Target, an HMA domain-containing protein from Noviherbaspirillum: MQTETLKINGMSSDACGENVKRALESLDGVASASVSVSCNKAVVQFDEQRLARPQLVAAIKQAGYGVVGVRAIDLSGSGGGSCCGGGCG

Starting antibody Fv, numbered sequentially along each chain: VH: EVKLVESGGDLVKPGGSLKLSCAASGFDFLFYRMSWVRQTPDKRLEWVATIQAILNTTYYPDSVKGRFTISRDNAKNTLYLQMSSLKSEDTAMYYCARLMGGPYYGMDYWGQGTTVTVSS VL: DIELTQSPSSLTVTAGEKVTMSCKSSQSLYSSSFKKDYLTWYQQKPGQPPKLLIYWASTRHSGVPDRFTGSGSGRDFTLTISSVQAEDLAVYYCQNDNSNPETFGAGTKLELK

Structure prediction before any mutation:
Amino acid sequence: MQTETLKINGMSSDACGENVKRALESLDGVASASVSVSCNKAVVQFDEQRLARPQLVAAIKQAGYGVVGVRAIDLSGSGGGSCCGGGCG
Amino acid sequence: EVKLVESGGDLVKPGGSLKLSCAASGFDFLFYRMSWVRQTPDKRLEWVATIQAILNTTYYPDSVKGRFTISRDNAKNTLYLQMSSLKSEDTAMYYCARLMGGPYYGMDYWGQGTTVTVSS
Amino acid sequence: DIELTQSPSSLTVTAGEKVTMSCKSSQSLYSSSFKKDYLTWYQQKPGQPPKLLIYWASTRHSGVPDRFTGSGSGRDFTLTISSVQAEDLAVYYCQNDNSNPETFGAGTKLELK
């Protein structure tokens, strides 16, 4: 089980966040996806034997959103444990 | 209401081809993995093909690999199974099934099936 | 390929009795990532498509009566019906949902009285 944090561009509303969550959770091997529209990110737990980060990125892009090329380690230091401001517009 | 309706089953000769369709409604088809499962006359269930949600990756058992192609048209909410080089052992009721996603596994909705008979 | 062996092949019982049936896998179905087993149970009543009963070996699908209980882990799994009812007349199938290929057991036919 691996955790990835993905920075996402283009989430303008709670509906966008729900679509991203659905796209990620539709993938075989995803255990959970938590999406923060205000922080422009998703935290995904998944089975690394069934899928990998490129497939998570591809699913978000297929759903119509951009992904900043970041790894979980890069995103873990972005807010010091606090959520970023902003909304899905 | 989730609904899956298979069609296209027929009597065909060995070596023939047939394309099955499954019309889906009552759910967001794009977000669901879909499978074909067949039930042979002896009542055994055999998995035939799966197509992933979003990424459209396909999977087949060796018994049909190279002869069958699963596909989907997300704009039409329709799943397909293109069958070629049909054999008598392909005779079965063919079911379209929806798979639960991510944290849940299993085929939670099935159609009523369409019958394929391969006979000379 | 993972083989699933179901036993018995058929059962005849009276309504209200407890029924237990077995599904044995040739390989472990345990997922270390999900900490659960990729074993699914289906019910197929005469003239109907299969219906999902149990997934993750022991989790009842929505709307499935409490009398249906899935148990077991690894290679050995059990479906129990605590008090059989007339509408439970069906063939019960287990399925490996872990790996390519997905495989089904041959089924256990439940007949009443």

All structures and binding changes described here were predicted by computation, and none was measured.

## Candidate 1

Relative to the starting sequence, heavy-chain Arg33Leu/light-chain Ser33Ile greatly weakened the predicted association with the target. Arg33 had formed a salt bridge with target Asp28, and Ser33 had hydrogen-bonded to target Asp47 and the Met1 backbone. Neither hydrocarbon replacement could supply such bonds, which may explain the result, but the variant could not be placed reliably on the target. The starting sequence remained the parent.

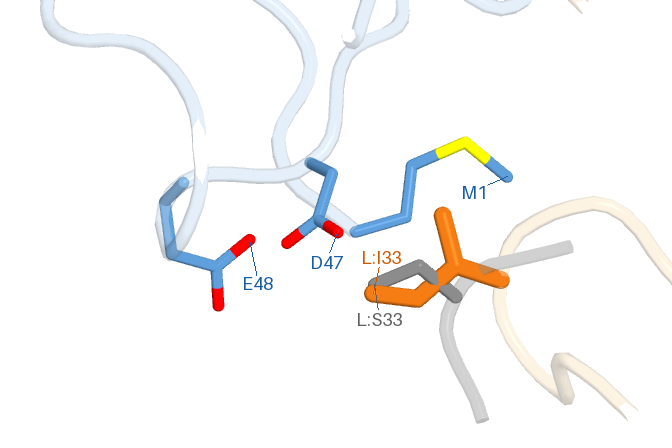
Light-chain Ser33Ile beside target Met1, Asp47 and Glu48, with the old side chain gray, the new one orange and target residues blue. Dashes in these pictures mark polar contacts in a single prediction; a bond that most other predictions lack is treated as absent in the text.

## Candidate 2

Binding was modelled for heavy-chain Asp28Gly/Leu55Ala, which hurt it severely. Asp28 had paired with target Arg22, while Leu55 had rested against target Leu27, Gln55, Ala58 and Ala59. Shortening both presumably sacrificed a salt bridge and a largely hydrophobic contact, although no trustworthy structure emerged to show this. Both edits were dropped.

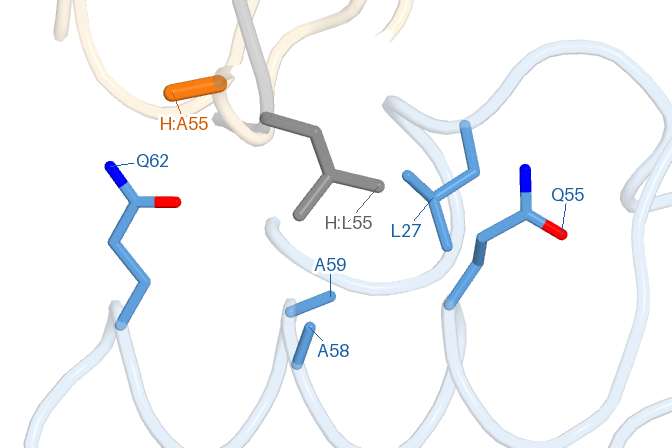
Heavy-chain Leu55Ala with target Leu27, Gln55, Ala58, Ala59 and Gln62.

## Candidate 3

As far as predicted binding went, light-chain Tyr38Phe/Asp97Glu was beneficial. Phe38 gave up the packing that tyrosine had made with target Arg50, while position 97 went from grazing that arginine to hydrogen-bonding with it through the binder's backbone.

Elsewhere, heavy-chain Gln52 gained contacts with target Leu27 and Asp28, and hydrogen bonds were lost from heavy-chain Gly102 to target Glu25 and from light-chain Ser33 to target Asp47. The gain could not be assigned to either edit, and both entered the parent sequence.

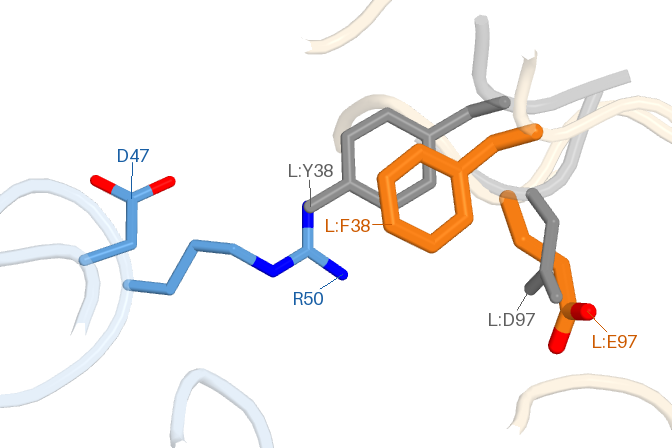
Light-chain Tyr38Phe/Asp97Glu with target Asp47 and Arg50.

## Candidate 4

The variant carrying heavy-chain Asp28Ser/light-chain Phe34Trp/Ser99Leu was predicted to bind more tightly than the parent sequence. In CDR-L1, Phe34 had lain against target Gly29, Val30 and Ala31. Trp34 kept Gly29 and Ala31, reached Met1 and Asp47, and hydrogen-bonded to Asp47, as an indole NH can and a phenyl ring cannot.

Ser28 lost the salt bridge to target Arg22, position 99 made no lasting contact before or after, and the new heavy-chain Gln52 contacts disappeared. Tryptophan looked the likeliest contributor, though this candidate did not isolate it. All three edits were carried forward.

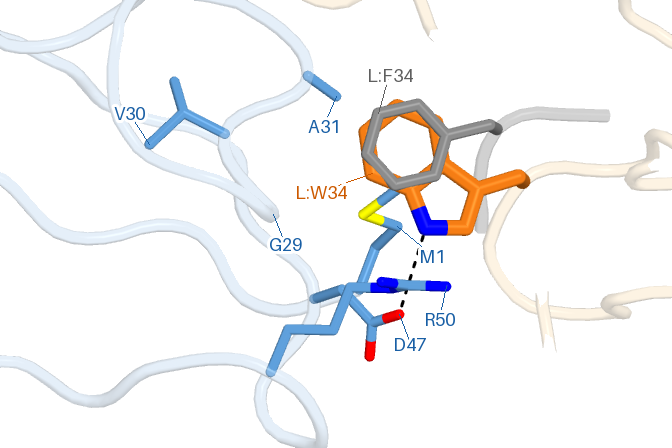
Light-chain Phe34Trp with target Met1, Gly29, Val30, Ala31, Asp47 and Arg50.

## Candidate 5

Relative to the parent sequence, heavy-chain Tyr105His/light-chain Ser33Pro weakened the modelled association. From CDR-H3, Tyr105 had packed against target Asp28 and Arg50 and hydrogen-bonded to Asp28 and the Gly29 backbone. The shorter histidine held none of these contacts. At light-chain position 33, proline traded packing against target Met1 for Asp47. The parent sequence was kept.

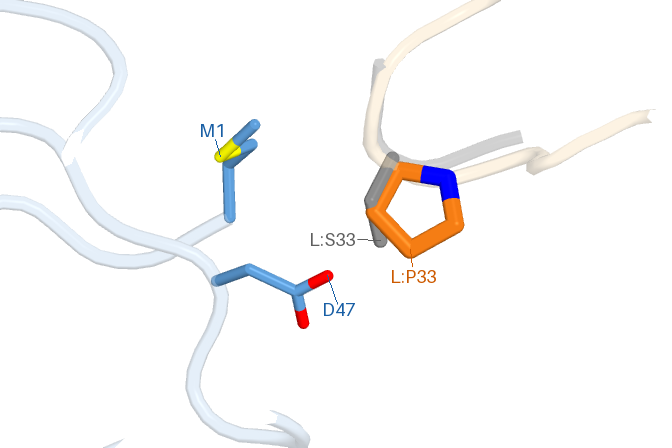
Light-chain Ser33Pro with target Met1 and Asp47.

## Candidate 6

Binding was computed for heavy-chain Gly101Lys/light-chain Glu102Tyr, which reduced it. Neither position consistently touched the target in either form, so contacts did not explain the loss. An effect on the shape of the CDR3 loops was one possibility. Neither edit was retained.

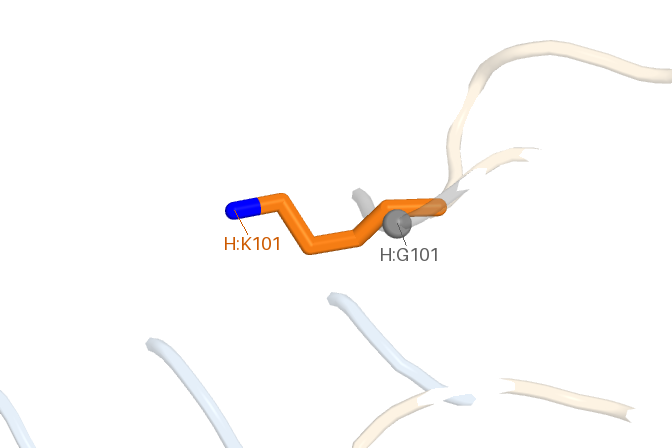
Heavy-chain Gly101Lys, with no target residue near enough to be drawn.

## Candidate 7

For predicted binding, light-chain Ser33Gly/Phe38Asn was strongly detrimental. Glycine kept only a trace of the serine's contact with target Met1, and asparagine lost the phenylalanine's faint contact with target Arg50. Heavy-chain Tyr105 also stopped packing against Arg50, while light-chain Trp34 picked up target Val30. A more flexible CDR-L1, deprived of an aromatic ring, may have supported neighboring contacts less well. The pair was discarded.

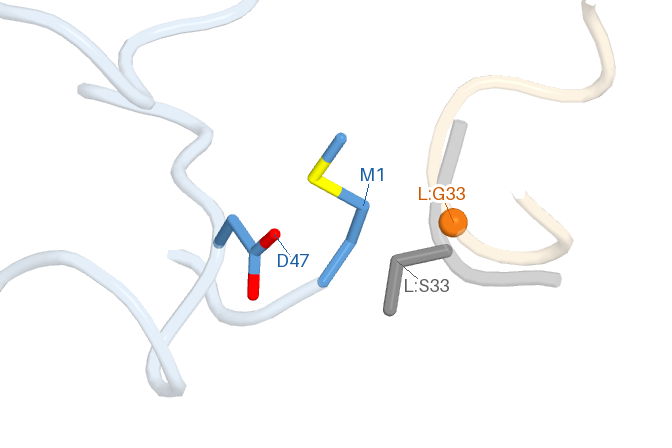
Light-chain Ser33Gly with target Met1 and Asp47.

## Candidate 8

The light-chain Trp34Phe variant was predicted to bind less tightly than the parent sequence. Phenylalanine returned to target Gly29, Val30 and Ala31, giving up Met1 and both the packing and the hydrogen bond with Asp47. Heavy-chain Tyr105 again lost its contact with target Arg50. This single reversion showed that tryptophan was favored in its own right, probably for its larger surface and hydrogen-bond donor. Trp34 stayed.

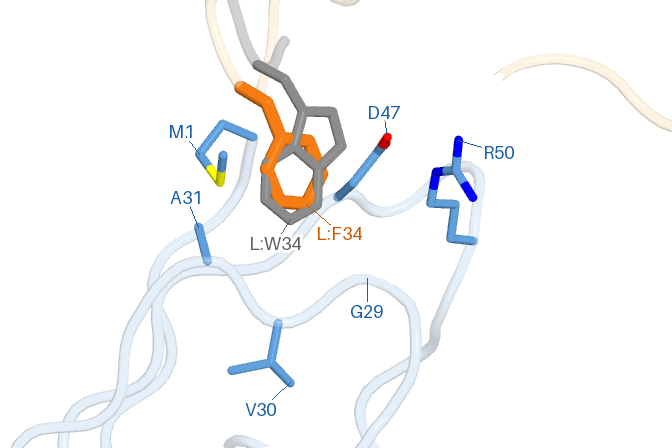
Light-chain Trp34Phe with target Met1, Gly29, Val30, Ala31, Asp47 and Arg50.

## Candidate 9

Compared with the parent sequence, heavy-chain Tyr32His/Ile54Ala sharply weakened the predicted association. Position 32 merely exchanged a glancing contact with target Arg22 for one with Ser26. In CDR-H2, Ile54 had packed against Ala23, Ala59 and Gln62 on the target's helices, whereas alanine only brushed Ala58 and Gln62. Neighboring heavy-chain Leu55 also lost target Ala59. Reduced hydrophobic packing seemed the likelier cause, though the edits were not separated. Both were set aside.

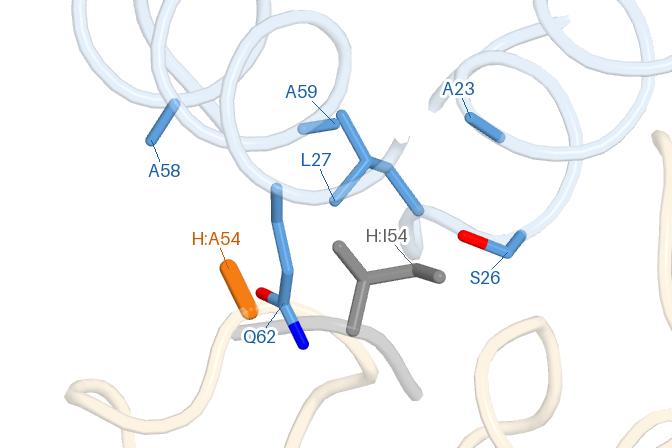
Heavy-chain Ile54Ala with target Ala23, Ser26, Leu27, Ala58, Ala59 and Gln62.

## Candidate 10

Binding was modelled for heavy-chain Tyr105His/light-chain Ser33Pro/Phe38Tyr, which lowered it substantially. His105 only skimmed target Asp28 and Arg50, without the tyrosine's hydrogen bonds. Pro33 again moved from target Met1 to Asp47, and light-chain Trp34 gained target Val30.

The loss exceeded that of candidate 5, which differed only at position 38, suggesting that phenylalanine was preferable in this background. Contacts gave no reason, since either ring only grazed target Arg50. The parent sequence was unchanged.

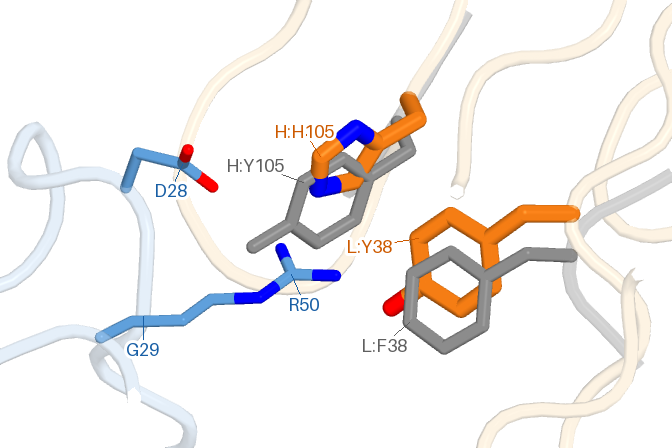
Heavy-chain Tyr105His/light-chain Phe38Tyr with target Asp28, Gly29 and Arg50.

## Candidate 11

As far as computed binding went, heavy-chain Leu30Arg was favorable. Leucine at this CDR-H1 position had no persistent target contact, and arginine made only a marginal one with target Asn19. That hardly accounted for the gain, although a long polar side chain may have suited the solvent-facing edge of the interface better. Arg30 joined the parent sequence.

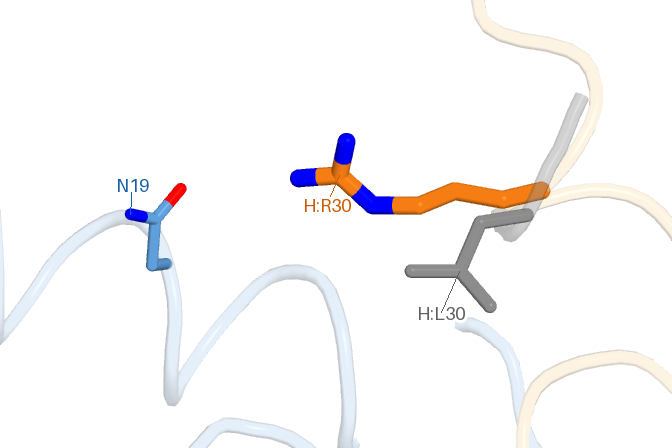
Heavy-chain Leu30Arg with target Asn19.

## Candidate 12

The heavy-chain Ile54Arg variant was predicted to bind far less tightly than the parent sequence. Isoleucine had sat against target Ala23 and Ala59, and with arginine no dependable binding orientation was found. Those small nonpolar residues probably could not accommodate a long, charged side chain. Together with candidate 9, this suggested a need for a medium-sized hydrophobic residue. Ile54 was kept.

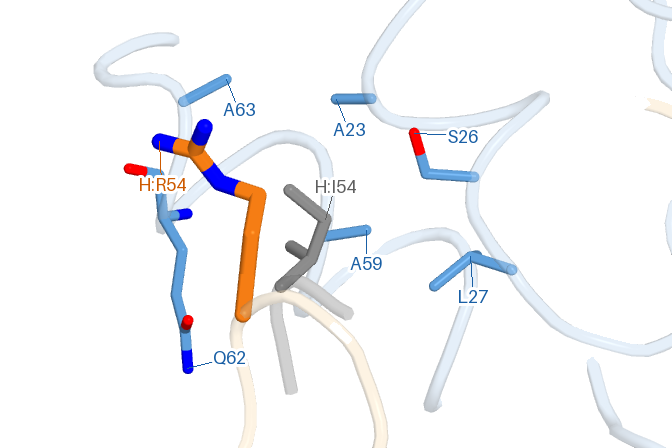
Heavy-chain Ile54Arg, laid onto the earlier design's pose, with target Ala23, Ser26, Leu27, Ala59, Gln62 and Ala63.

## Candidate 13

Relative to the parent sequence, heavy-chain Tyr105His weakened the predicted association. Tested alone, histidine lost the tyrosine's contacts with target Asp28, Gly29 and Arg50, and light-chain Glu97 lost its backbone hydrogen bond to Arg50. Adjacent heavy-chain Tyr104 formed hydrogen bonds to target Asp28 and Arg50, but apparently did not compensate. Position 105 seemed to need tyrosine's reach and hydroxyl, and the edit was rejected.

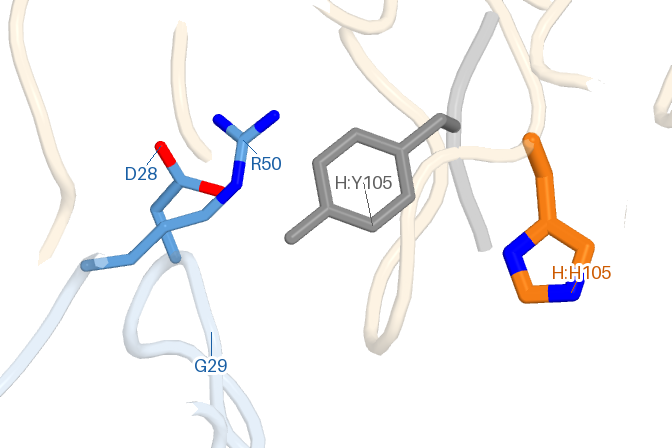
Heavy-chain Tyr105His with target Asp28, Gly29 and Arg50.

## Candidate 14

Binding was computed for heavy-chain Phe31Tyr/Gln52Pro/light-chain Phe38Leu, which impaired it heavily. Phe31 had packed against target Arg22, Ala23 and Ser26, with a backbone hydrogen bond to Ser26. Gln52 and Phe38 had only brushed target Asp28 and Arg50, respectively. The variant's placement was too uncertain to reveal new contacts. An added hydroxyl, a proline constraining CDR-H2 or the loss of a ring could each have contributed. None was carried forward.

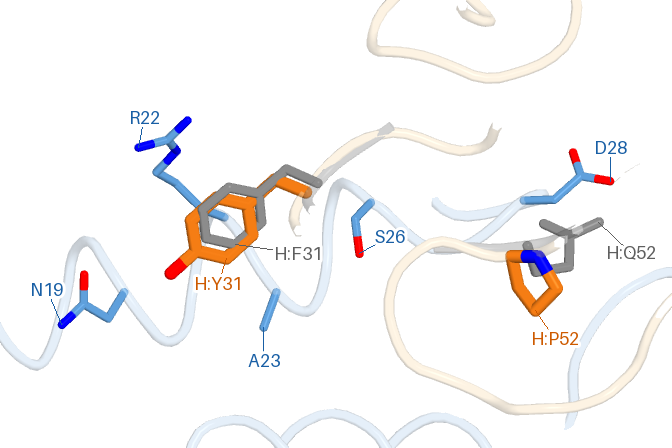
Heavy-chain Phe31Tyr/Gln52Pro with target Asn19, Arg22, Ala23, Ser26 and Asp28.

## Candidate 15

For modelled binding, heavy-chain Arg30Ser/light-chain Trp34Phe was highly detrimental. Position 30 swapped a slight contact with target Asn19 for one with Gln62. Phe34 again covered target Gly29, Val30 and Ala31 but lost Met1 and Asp47. The drop was larger than for Trp34Phe alone in the earlier parent, consistent with a contribution from Arg30 that its contacts did not explain. Both edits were dropped.

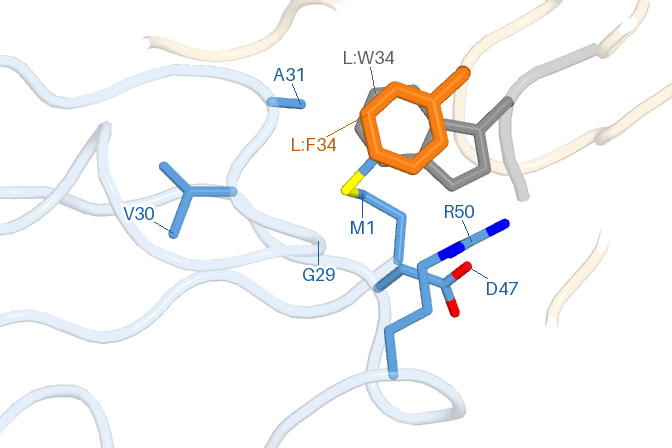
Light-chain Trp34Phe with target Met1, Gly29, Val30, Ala31, Asp47 and Arg50.

## Final design and target preferences

The best design was candidate 11: VH: EVKLVESGGDLVKPGGSLKLSCAASGFSFRFYRMSWVRQTPDKRLEWVATIQAILNTTYYPDSVKGRFTISRDNAKNTLYLQMSSLKSEDTAMYYCARLMGGPYYGMDYWGQGTTVTVSS VL: DIELTQSPSSLTVTAGEKVTMSCKSSQSLYSSSWKKDFLTWYQQKPGQPPKLLIYWASTRHSGVPDRFTGSGSGRDFTLTISSVQAEDLAVYYCQNENLNPETFGAGTKLELK

It carried heavy-chain Asp28Ser/Leu30Arg and light-chain Phe34Trp/Tyr38Phe/Asp97Glu/Ser99Leu. It was predicted to bind far better than the starting sequence, with moderate confidence in the modelled interface.

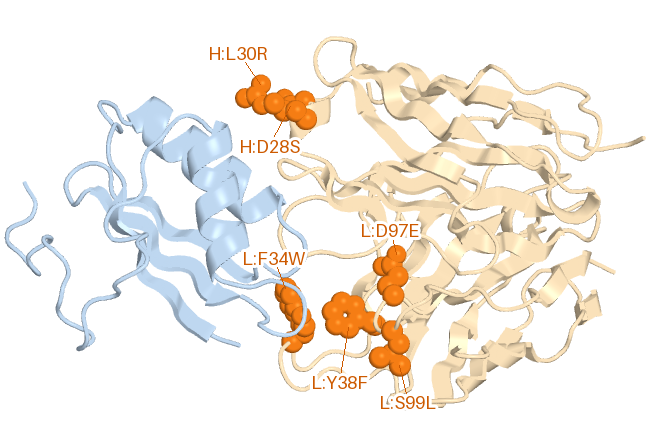
The whole final complex, with the target pale blue, the binder pale orange and side chains that differ from the start as orange spheres.

Against the target's helices and adjoining Leu27, the predictions favored hydrophobic heavy-chain residues: Phe31, Ile54 and Leu55. Around target Asp28, Gly29 and Arg50, they favored a positive charge at heavy-chain Arg33 and a long aromatic hydrogen-bonding side chain at heavy-chain Tyr105, with light-chain Glu97 contributing a backbone bond. Near target Met1, Ala31 and Asp47, they favored the large ring and NH donor of light-chain Trp34, beside a small polar Ser33. At the edge, arginine was preferred to leucine at heavy-chain position 30, and heavy-chain Ser28 hydrogen-bonded to target Arg22 in place of the original salt bridge.

The clearest edits to avoid, each predicted to weaken binding on its own, were heavy-chain Ile54Arg, heavy-chain Tyr105His and light-chain Trp34Phe. Shrinking heavy-chain Ile54 or Leu55, replacing heavy-chain Phe31, Arg33 or light-chain Ser33, and removing the ring at light-chain position 38 were also disfavored, but only in combination with other edits, so those preferences remained less certain.